# Minibinder side chains at an HrcA DNA-binding domain

The target is the winged helix-turn-helix transcription repressor HrcA DNA-binding domain-containing protein from Bacillota.

Target sequence: MIKSAIEQQKYNEPSKANILKVYDEIEKNQIIGTKEIKEILDCSPSTARAVMTKLRDMKVVKAVNGKGKGKYVFIE

Starting binder sequence: SEVEDLLIDAAEYLADAAKNAENSSLFLRVISIADQALSAHDNGDYRRSDTLIREAVRLARGAYKRGDPSYSPALRLLERAAVASPRQLRRNQ

Folding the sequences together gives this model.
């Protein structure tokens, strides 16, 4: 389901690879924020925020309430 | 680290506030400074990180005092980072 959504996007191959790596490395029900993405990808905070924006745009994550701003979990 | 966590969270609150702002330029500038402070911290340049954290606090505090309460959540986190940052610098000297 999520892999199919990623492949349907018009993102360039490096962006698709980053998204897939985040998906593959996140545990079931793990809360995801900029820190987690930054650590997984070993990237800048701004790159990590851009990846999160893509995940939100694809509607493959949902917001987690009560944990501060910018926290999500993968749907499913 | 505590400093890393505080800087990341502060930037998230600023980014969220920037979405609703008529003029987001100061929000984006503070985010940029916080990101630079984080990068410096990650690279072990704790003196530069501390300087950048203090600048981010100065700007956010200024905006808050001028009557923009949307800076308040980020300001509190940046102030906590400013307290934690000197301890990291001393620990690594």
């Amino acid at each position: 389901m999520i892999k199919s959504a990623i492949e349907q996007q018009k993102y360039n191959e490096p962006s698709k690879a980053n998204i897939l790596k985040v998906y593959d490395e996140i545990e079931k029900n793990q809360i995801i924020g900029t820190k987690e993405i930054k650590e997984i990808l070993d990237c800048s905070p701004s790159t990590a925020r851009a990846v999160m924006t893509k995940l939100r745009d694809m509607k493959v994550v949902k917001a987690v309430n009560g944990k501060g701003k910018g926290k999500y979990v993968f749907i499913e | 680290s505590e400093v890393e966590d505080l800087l990341i969270d502060a930037a998230e609150y600023l980014a969220d506030a920037a979405k609703n702002a008529e003029n987001s330029s100061l929000f984006l500038r503070v985010i940029s400074i916080a990101d630079q402070a984080l990068s410096a911290h990650d690279n072990g340049d704790y003196r530069r990180s501390d300087t950048l954290i203090r600048e981010a606090v100065r700007l956010a505090r200024g905006a808050y005092k001028r009557g923009d309460p949307s800076y308040s959540p980020a300001l509190r986190l940046l102030e906590r980072a400013a307290v934690a940052s000197p301890r990291q610098l001393r620990r690594n000297q």

Every structure here is predicted, and every effect comes from comparing computed interfaces rather than from measurement.

## Helix 1 and the target's lysines

Round 1 tests p.Glu4Asp on the starting binder, our first baseline. Binder Glu4, in helix 1, forms a salt bridge with target Lys38 but also lies near the like-charged target Glu39. The predicted interaction is essentially undisturbed by the mutation, and the baseline stays. The shorter Asp4 makes no lasting contact, so losing the attraction may be offset by escaping the repulsion.

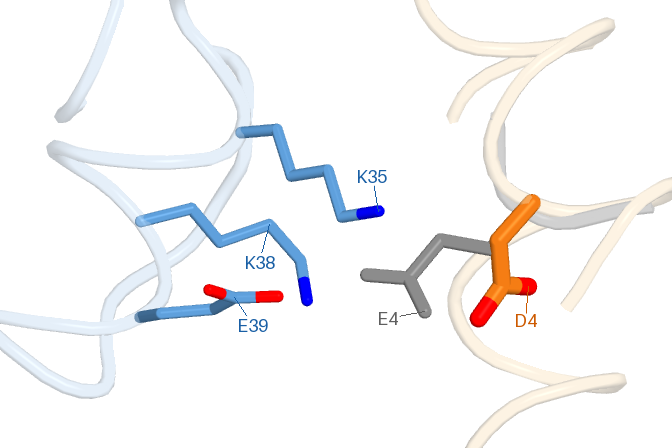
Binder p.Glu4Asp, with the old side chain gray, the new one orange, and target Lys35, Lys38 and Glu39 blue. Only one of the repeated predictions is pictured each time, with dashes for its possible hydrogen bonds; the text counts only contacts that most of the models share.

Round 2 makes p.Tyr13His, replacing a helix 1 ring that rests against Lys69 in a target loop. In the predictions, this appears to compromise binding, and Tyr13 is kept. The variant cannot be placed reliably on the target. Plausibly, the smaller, more polar histidine covers the lysine's hydrocarbon stem less well.

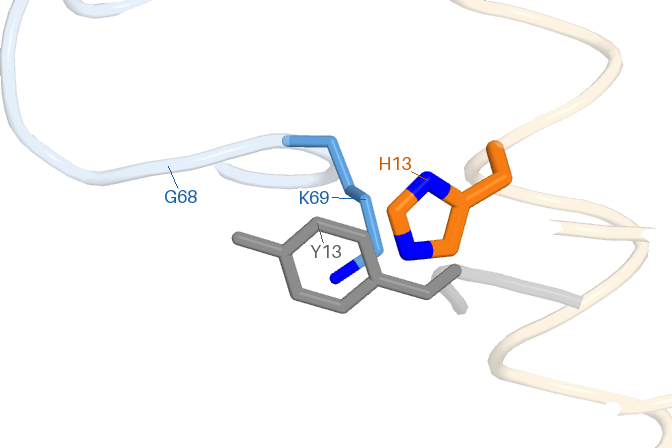
Binder p.Tyr13His beside target Gly68 and Lys69.

Round 3 combines p.Ile8Glu and p.Glu12Asp in helix 1. Binder Ile8 lies against target Thr34 and Lys35, while binder Glu12 hydrogen-bonds to target Thr34 and touches target Lys69. The pair yields a binder predicted to grip far less firmly than the baseline, and is dropped. No dependable pose emerges. A charge in place of nonpolar packing could be costly, but this round alone cannot separate the mutations.

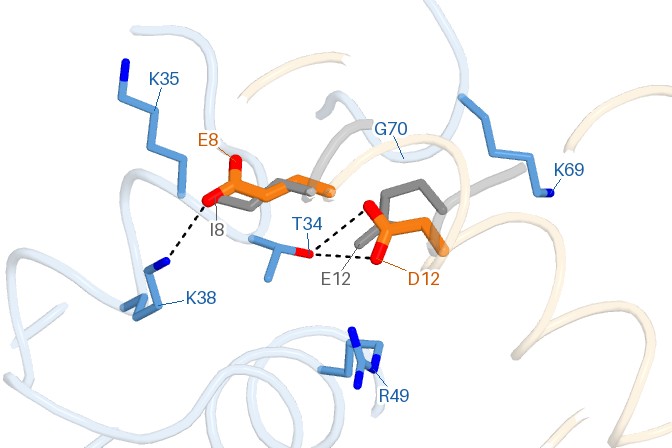
Binder p.Ile8Glu and p.Glu12Asp among target Thr34, Lys35, Arg49 and Lys69.

Round 4 takes p.Glu12Asp alone, shortening the acid that meets target Thr34 and Lys69. Under this mutation, predicted affinity moves upward, and the variant becomes the baseline. Asp12 gives up the Lys69 contact but keeps the hydrogen bond, and binder Asp9 gains a salt bridge with target Lys71. The shorter side chain may let the helix settle more favorably. By inference, p.Ile8Glu is the likely source of the loss in round 3.

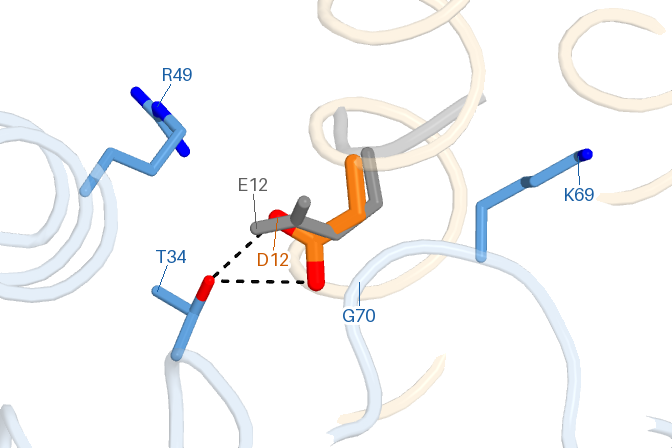
Binder p.Glu12Asp with target Thr34, Arg49, Lys69 and Gly70.

Round 5 introduces p.Asp16Phe. Binder Asp16, a turn further along helix 1, lies against target Lys69 and forms a salt bridge with it. The variant is predicted to bind far less tightly than the baseline, so Asp16 stays. Its binding geometry is uncertain, but phenylalanine cannot pair with a lysine as a carboxylate does, which probably matters here.

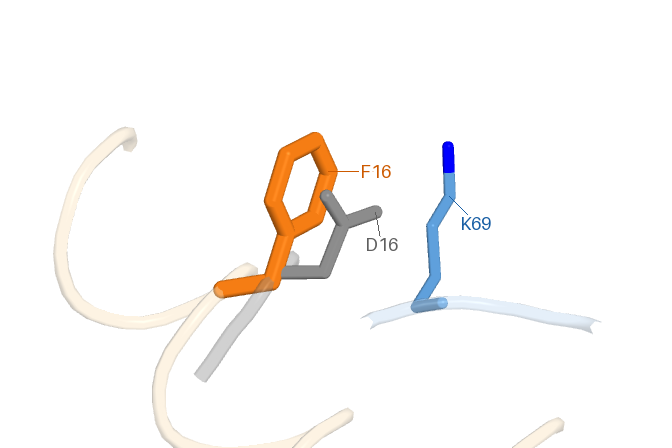
Binder p.Asp16Phe next to target Lys69.

## Around target Arg56, Arg49 and Lys69

Round 6 pairs p.Lys19Leu with p.Glu22Pro. Binder Lys19, in helix 1, sits near the similarly positive target Arg56, while binder Glu22 occupies a loop and has no regular partner on the target. These mutations leave the modelled interaction about as it was, and neither is retained. Neither new residue engages the target, which suggests that the repulsion being removed is unimportant.

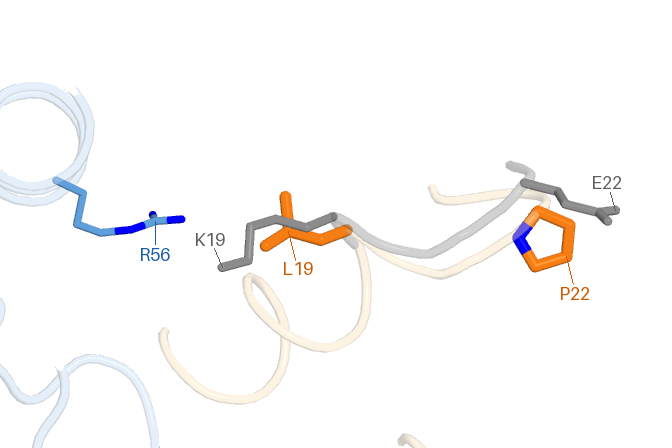
Binder p.Lys19Leu and p.Glu22Pro, shown with target Arg56.

Round 7 applies p.Asp12Glu and p.Asp35Leu. Binder Asp12 hydrogen-bonds to target Thr34; binder Asp35, in helix 2, rests on target Pro45 and forms a salt bridge with target Arg49. As computed, the combination appears to compromise binding severely, and the baseline holds. The new contacts cannot be read with confidence. Reversing round 4 presumably costs something, and removing the arginine's acidic partner may add to that.

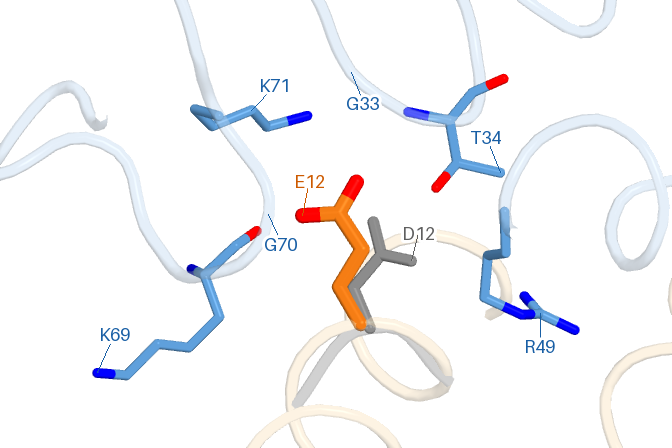
Binder p.Asp12Glu, laid onto the earlier design's pose, near target Thr34, Arg49, Lys69 and Lys71.

Round 8 tests p.Lys19Trp, again replacing the lysine near target Arg56. This yields a binder expected to grip about as firmly as the baseline, which is unchanged. Trp19 finds no stable contact. With lysine, leucine and tryptophan faring alike, the position probably lies at the margin of the interface.

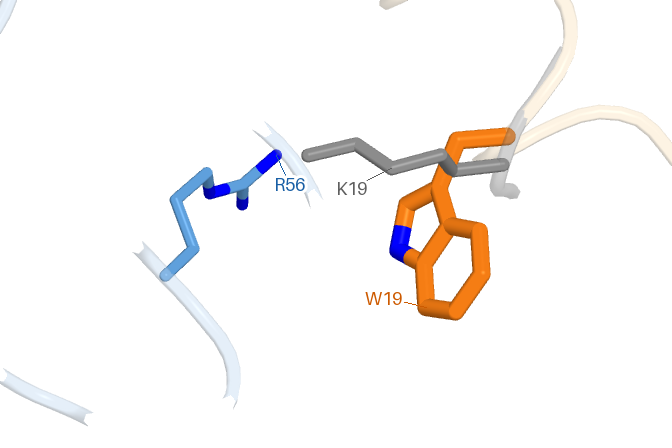
Binder p.Lys19Trp and target Arg56.

Round 9 joins p.Asp16Lys and p.Leu38Val. Binder Asp16 pairs with target Lys69, and binder Leu38, in helix 2, leans on target Lys38 and Pro45. Under these mutations, computed affinity moves sharply downward, and the pair is discarded. The complex has no trustworthy pose. A positive charge facing target Lys69 is a plausible cause, consistent with round 5, although the valine's share is not isolated.

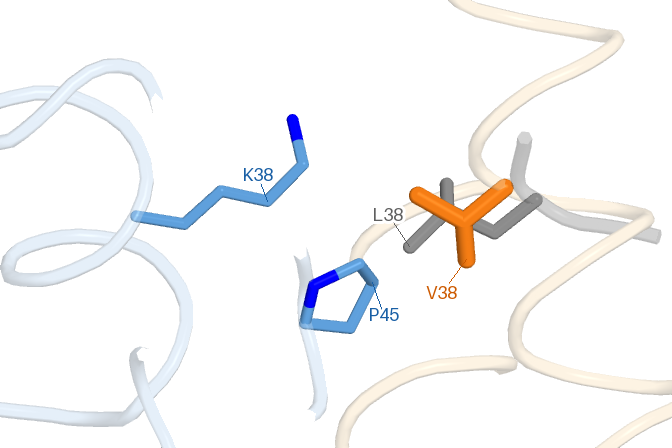
Binder p.Leu38Val beside target Lys38 and Pro45.

Round 10 makes p.Ala15Gly, removing a helix 1 methyl group that just grazes target Arg49. The variant is modelled as binding less tightly than the baseline, so Ala15 remains. Gly15 has no persistent target contact. The lost touch may contribute, as may glycine's flexibility, which tends to destabilize helices.

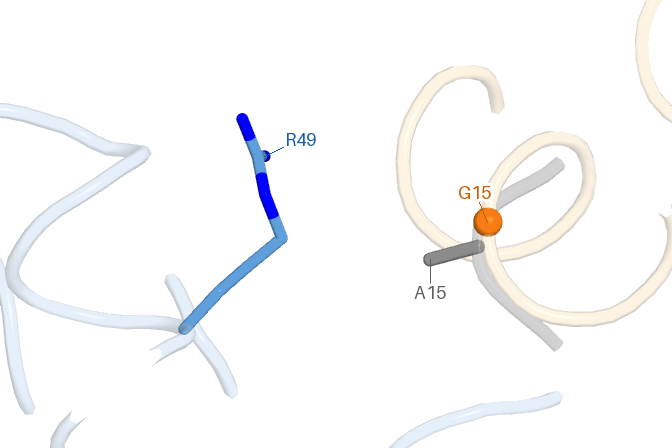
Binder p.Ala15Gly near target Arg49.

Round 11 introduces p.Asp35Trp at the helix 2 acid that meets target Pro45 and Arg49. Due to this mutation, the predicted interaction is badly undermined, and Asp35 is kept. No reliable arrangement of the two proteins results. Tryptophan is bulky and, like the leucine of round 7, uncharged, so crowding and the missing salt bridge are both reasonable explanations.

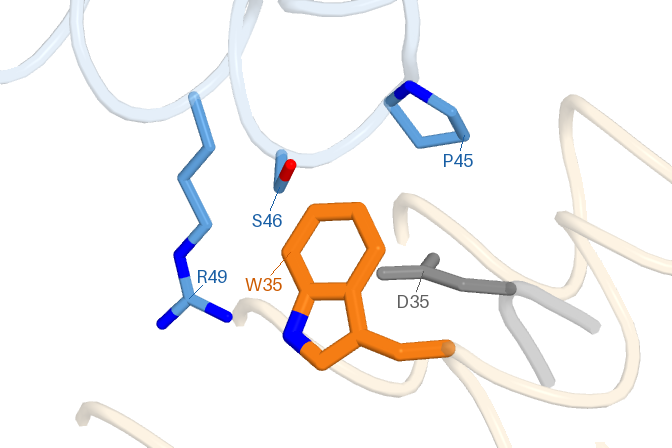
Binder p.Asp35Trp with target Pro45, Ser46 and Arg49.

Round 12 tests p.Ala11Ile at another helix 1 alanine in glancing contact with target Arg49. By prediction, the mutation appears to compromise binding greatly, and it is set aside. The pose is too uncertain to show why. A larger, branched side chain may simply not fit where a methyl group does.

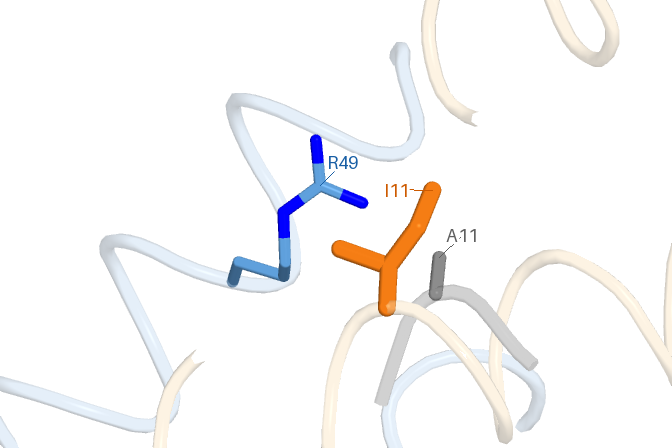
Binder p.Ala11Ile next to target Arg49.

## The surface from target Thr34 to Pro45

Round 13 makes p.Ser39Ile in helix 2, where binder Ser39 has no consistent target contact. This yields a binder predicted to grip more firmly, and it becomes the baseline. Ile39 now lies against target Pro45. Proline presents a nonpolar ring, so added hydrophobic contact is the likely benefit.

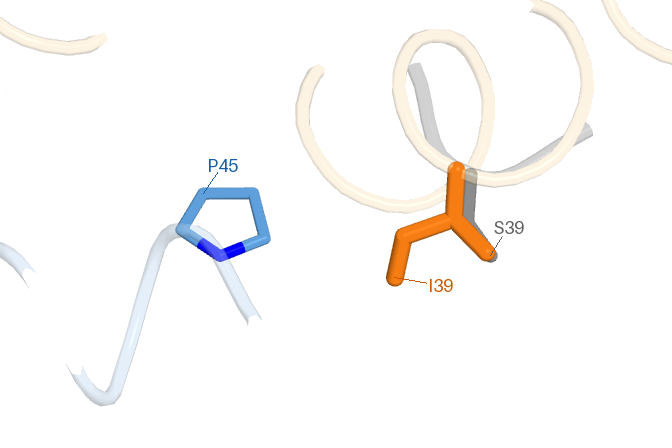
Binder p.Ser39Ile beside target Pro45.

Round 14 combines p.Ile8Tyr and p.Asp16Gly. Binder Ile8 covers target Thr34 and Lys35, and binder Asp16 pairs with target Lys69. Under these mutations, modelled affinity falls steeply, and neither is carried forward. Tyr8 keeps the same neighbors, but Gly16 loses hold of the target. Binder Asp12 gains a salt bridge with target Arg49, while binder Glu4 parts from target Lys38 and Glu39, and binder Tyr13 from target Gly68. These scattered changes suggest that helix 1 shifts, through the larger ring, the missing acid or both.

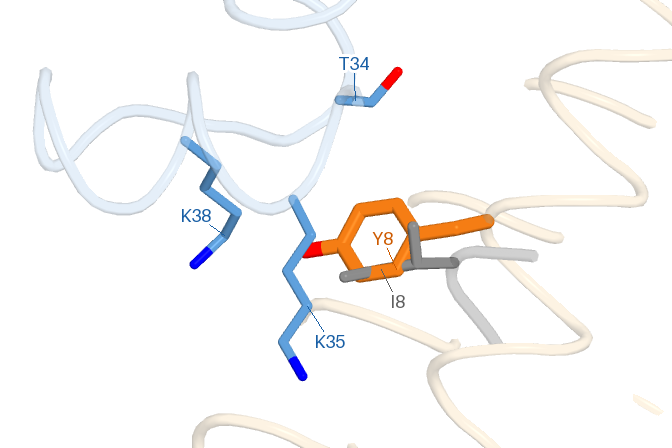
Binder p.Ile8Tyr among target Thr34, Lys35 and Lys38.

Round 15 applies p.Leu38Val and p.His41Ser in helix 2. Binder Leu38 touches target Lys38 and Pro45, whereas binder His41 has no settled target contact. The variant is predicted to bind more tightly than the baseline and replaces it. Val38 keeps both neighbors, and Ser41 stays unengaged. Binder Asp5 now nestles against its salt-bridge partner, target Lys35; binder Asp12 pairs with target Arg49; and binder Glu4 is clear of target Glu39.

Smaller side chains may allow closer seating, though neither mutation can be credited alone. Valine's acceptability here also points toward p.Asp16Lys as the main liability in round 9.

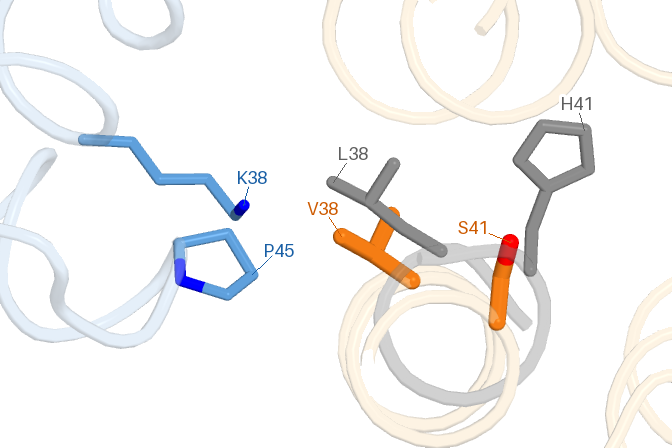
Binder p.Leu38Val and p.His41Ser with target Lys38 and Pro45.

Round 16 introduces p.Ile8Lys where the binder's isoleucine rests on target Thr34 and Lys35. Due to this mutation, the computed interaction is strongly undermined, and Ile8 stays. No convincing pose is found. Repulsion from target Lys35 is possible, but glutamate also accompanies a large loss in round 3, so a need for nonpolar packing better fits both.

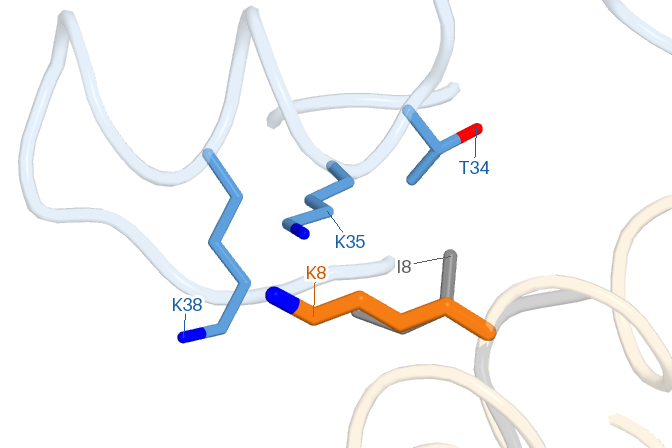
Binder p.Ile8Lys, laid onto the earlier design's pose, with target Thr34, Lys35 and Lys38.

Round 17 tests p.Asp35Trp on the updated baseline, where binder Asp35 still meets target Pro45 and Arg49. In the predictions, it again appears to compromise binding severely, and it is not adopted. The variant's placement is once more uncertain. The nearby changes in helix 2 seem not to relax the preference for a small acid here.

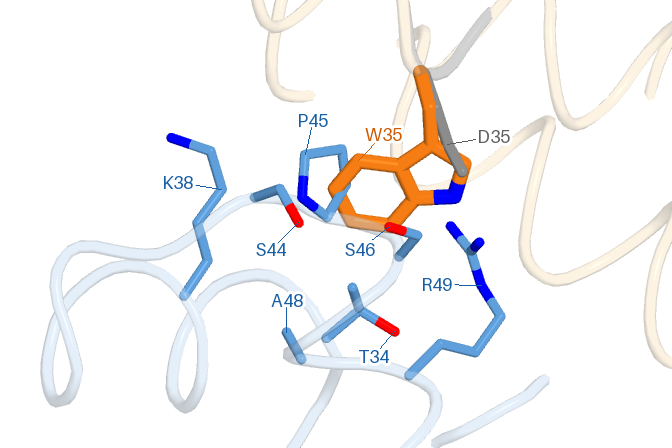
Binder p.Asp35Trp among target Ser44, Pro45, Ser46 and Arg49.

## The interface as a whole

The best design overall comes from round 15. It carries p.Glu12Asp, p.Leu38Val, p.Ser39Ile and p.His41Ser, has a confidently modelled interface, and is predicted to bind far better than the start.

Final binder sequence: SEVEDLLIDAADYLADAAKNAENSSLFLRVISIADQAVIASDNGDYRRSDTLIREAVRLARGAYKRGDPSYSPALRLLERAAVASPRQLRRNQ

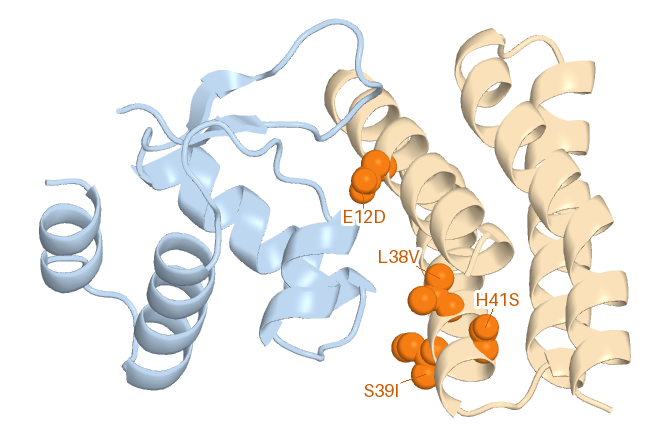
The final complex, with the target pale blue, the binder pale orange, and side chains that differ from the start as orange spheres.

The predictions favor an acidic binder face against this basic site. Binder Glu4 and Asp42 pair with target Lys38, Asp5 with target Lys35, Asp9 with target Lys71, Asp16 with target Lys69, and Asp12 and Asp35 with target Arg49. The case for aspartate is strongest at binder positions 16 and 35. At position 12, which also hydrogen-bonds to target Thr34, it is preferred to glutamate.

Among these charges, the predictions favor well-fitted packing: binder Ile8 on target Thr34 and Lys35, Tyr13 on the target's Gly68–Lys69 loop, and Val38, adopted together with Ser41, on target Lys38 and Pro45. Isoleucine is preferred to serine at binder position 39, although its contact with target Pro45 is not evident in the final model. Alanine suits binder positions 11 and 15, while position 19 is tolerant.

The binder changes they disfavor are loss of the acid at 16 or 35, a charge at 8, histidine at 13, added bulk at 11 and glycine at 15.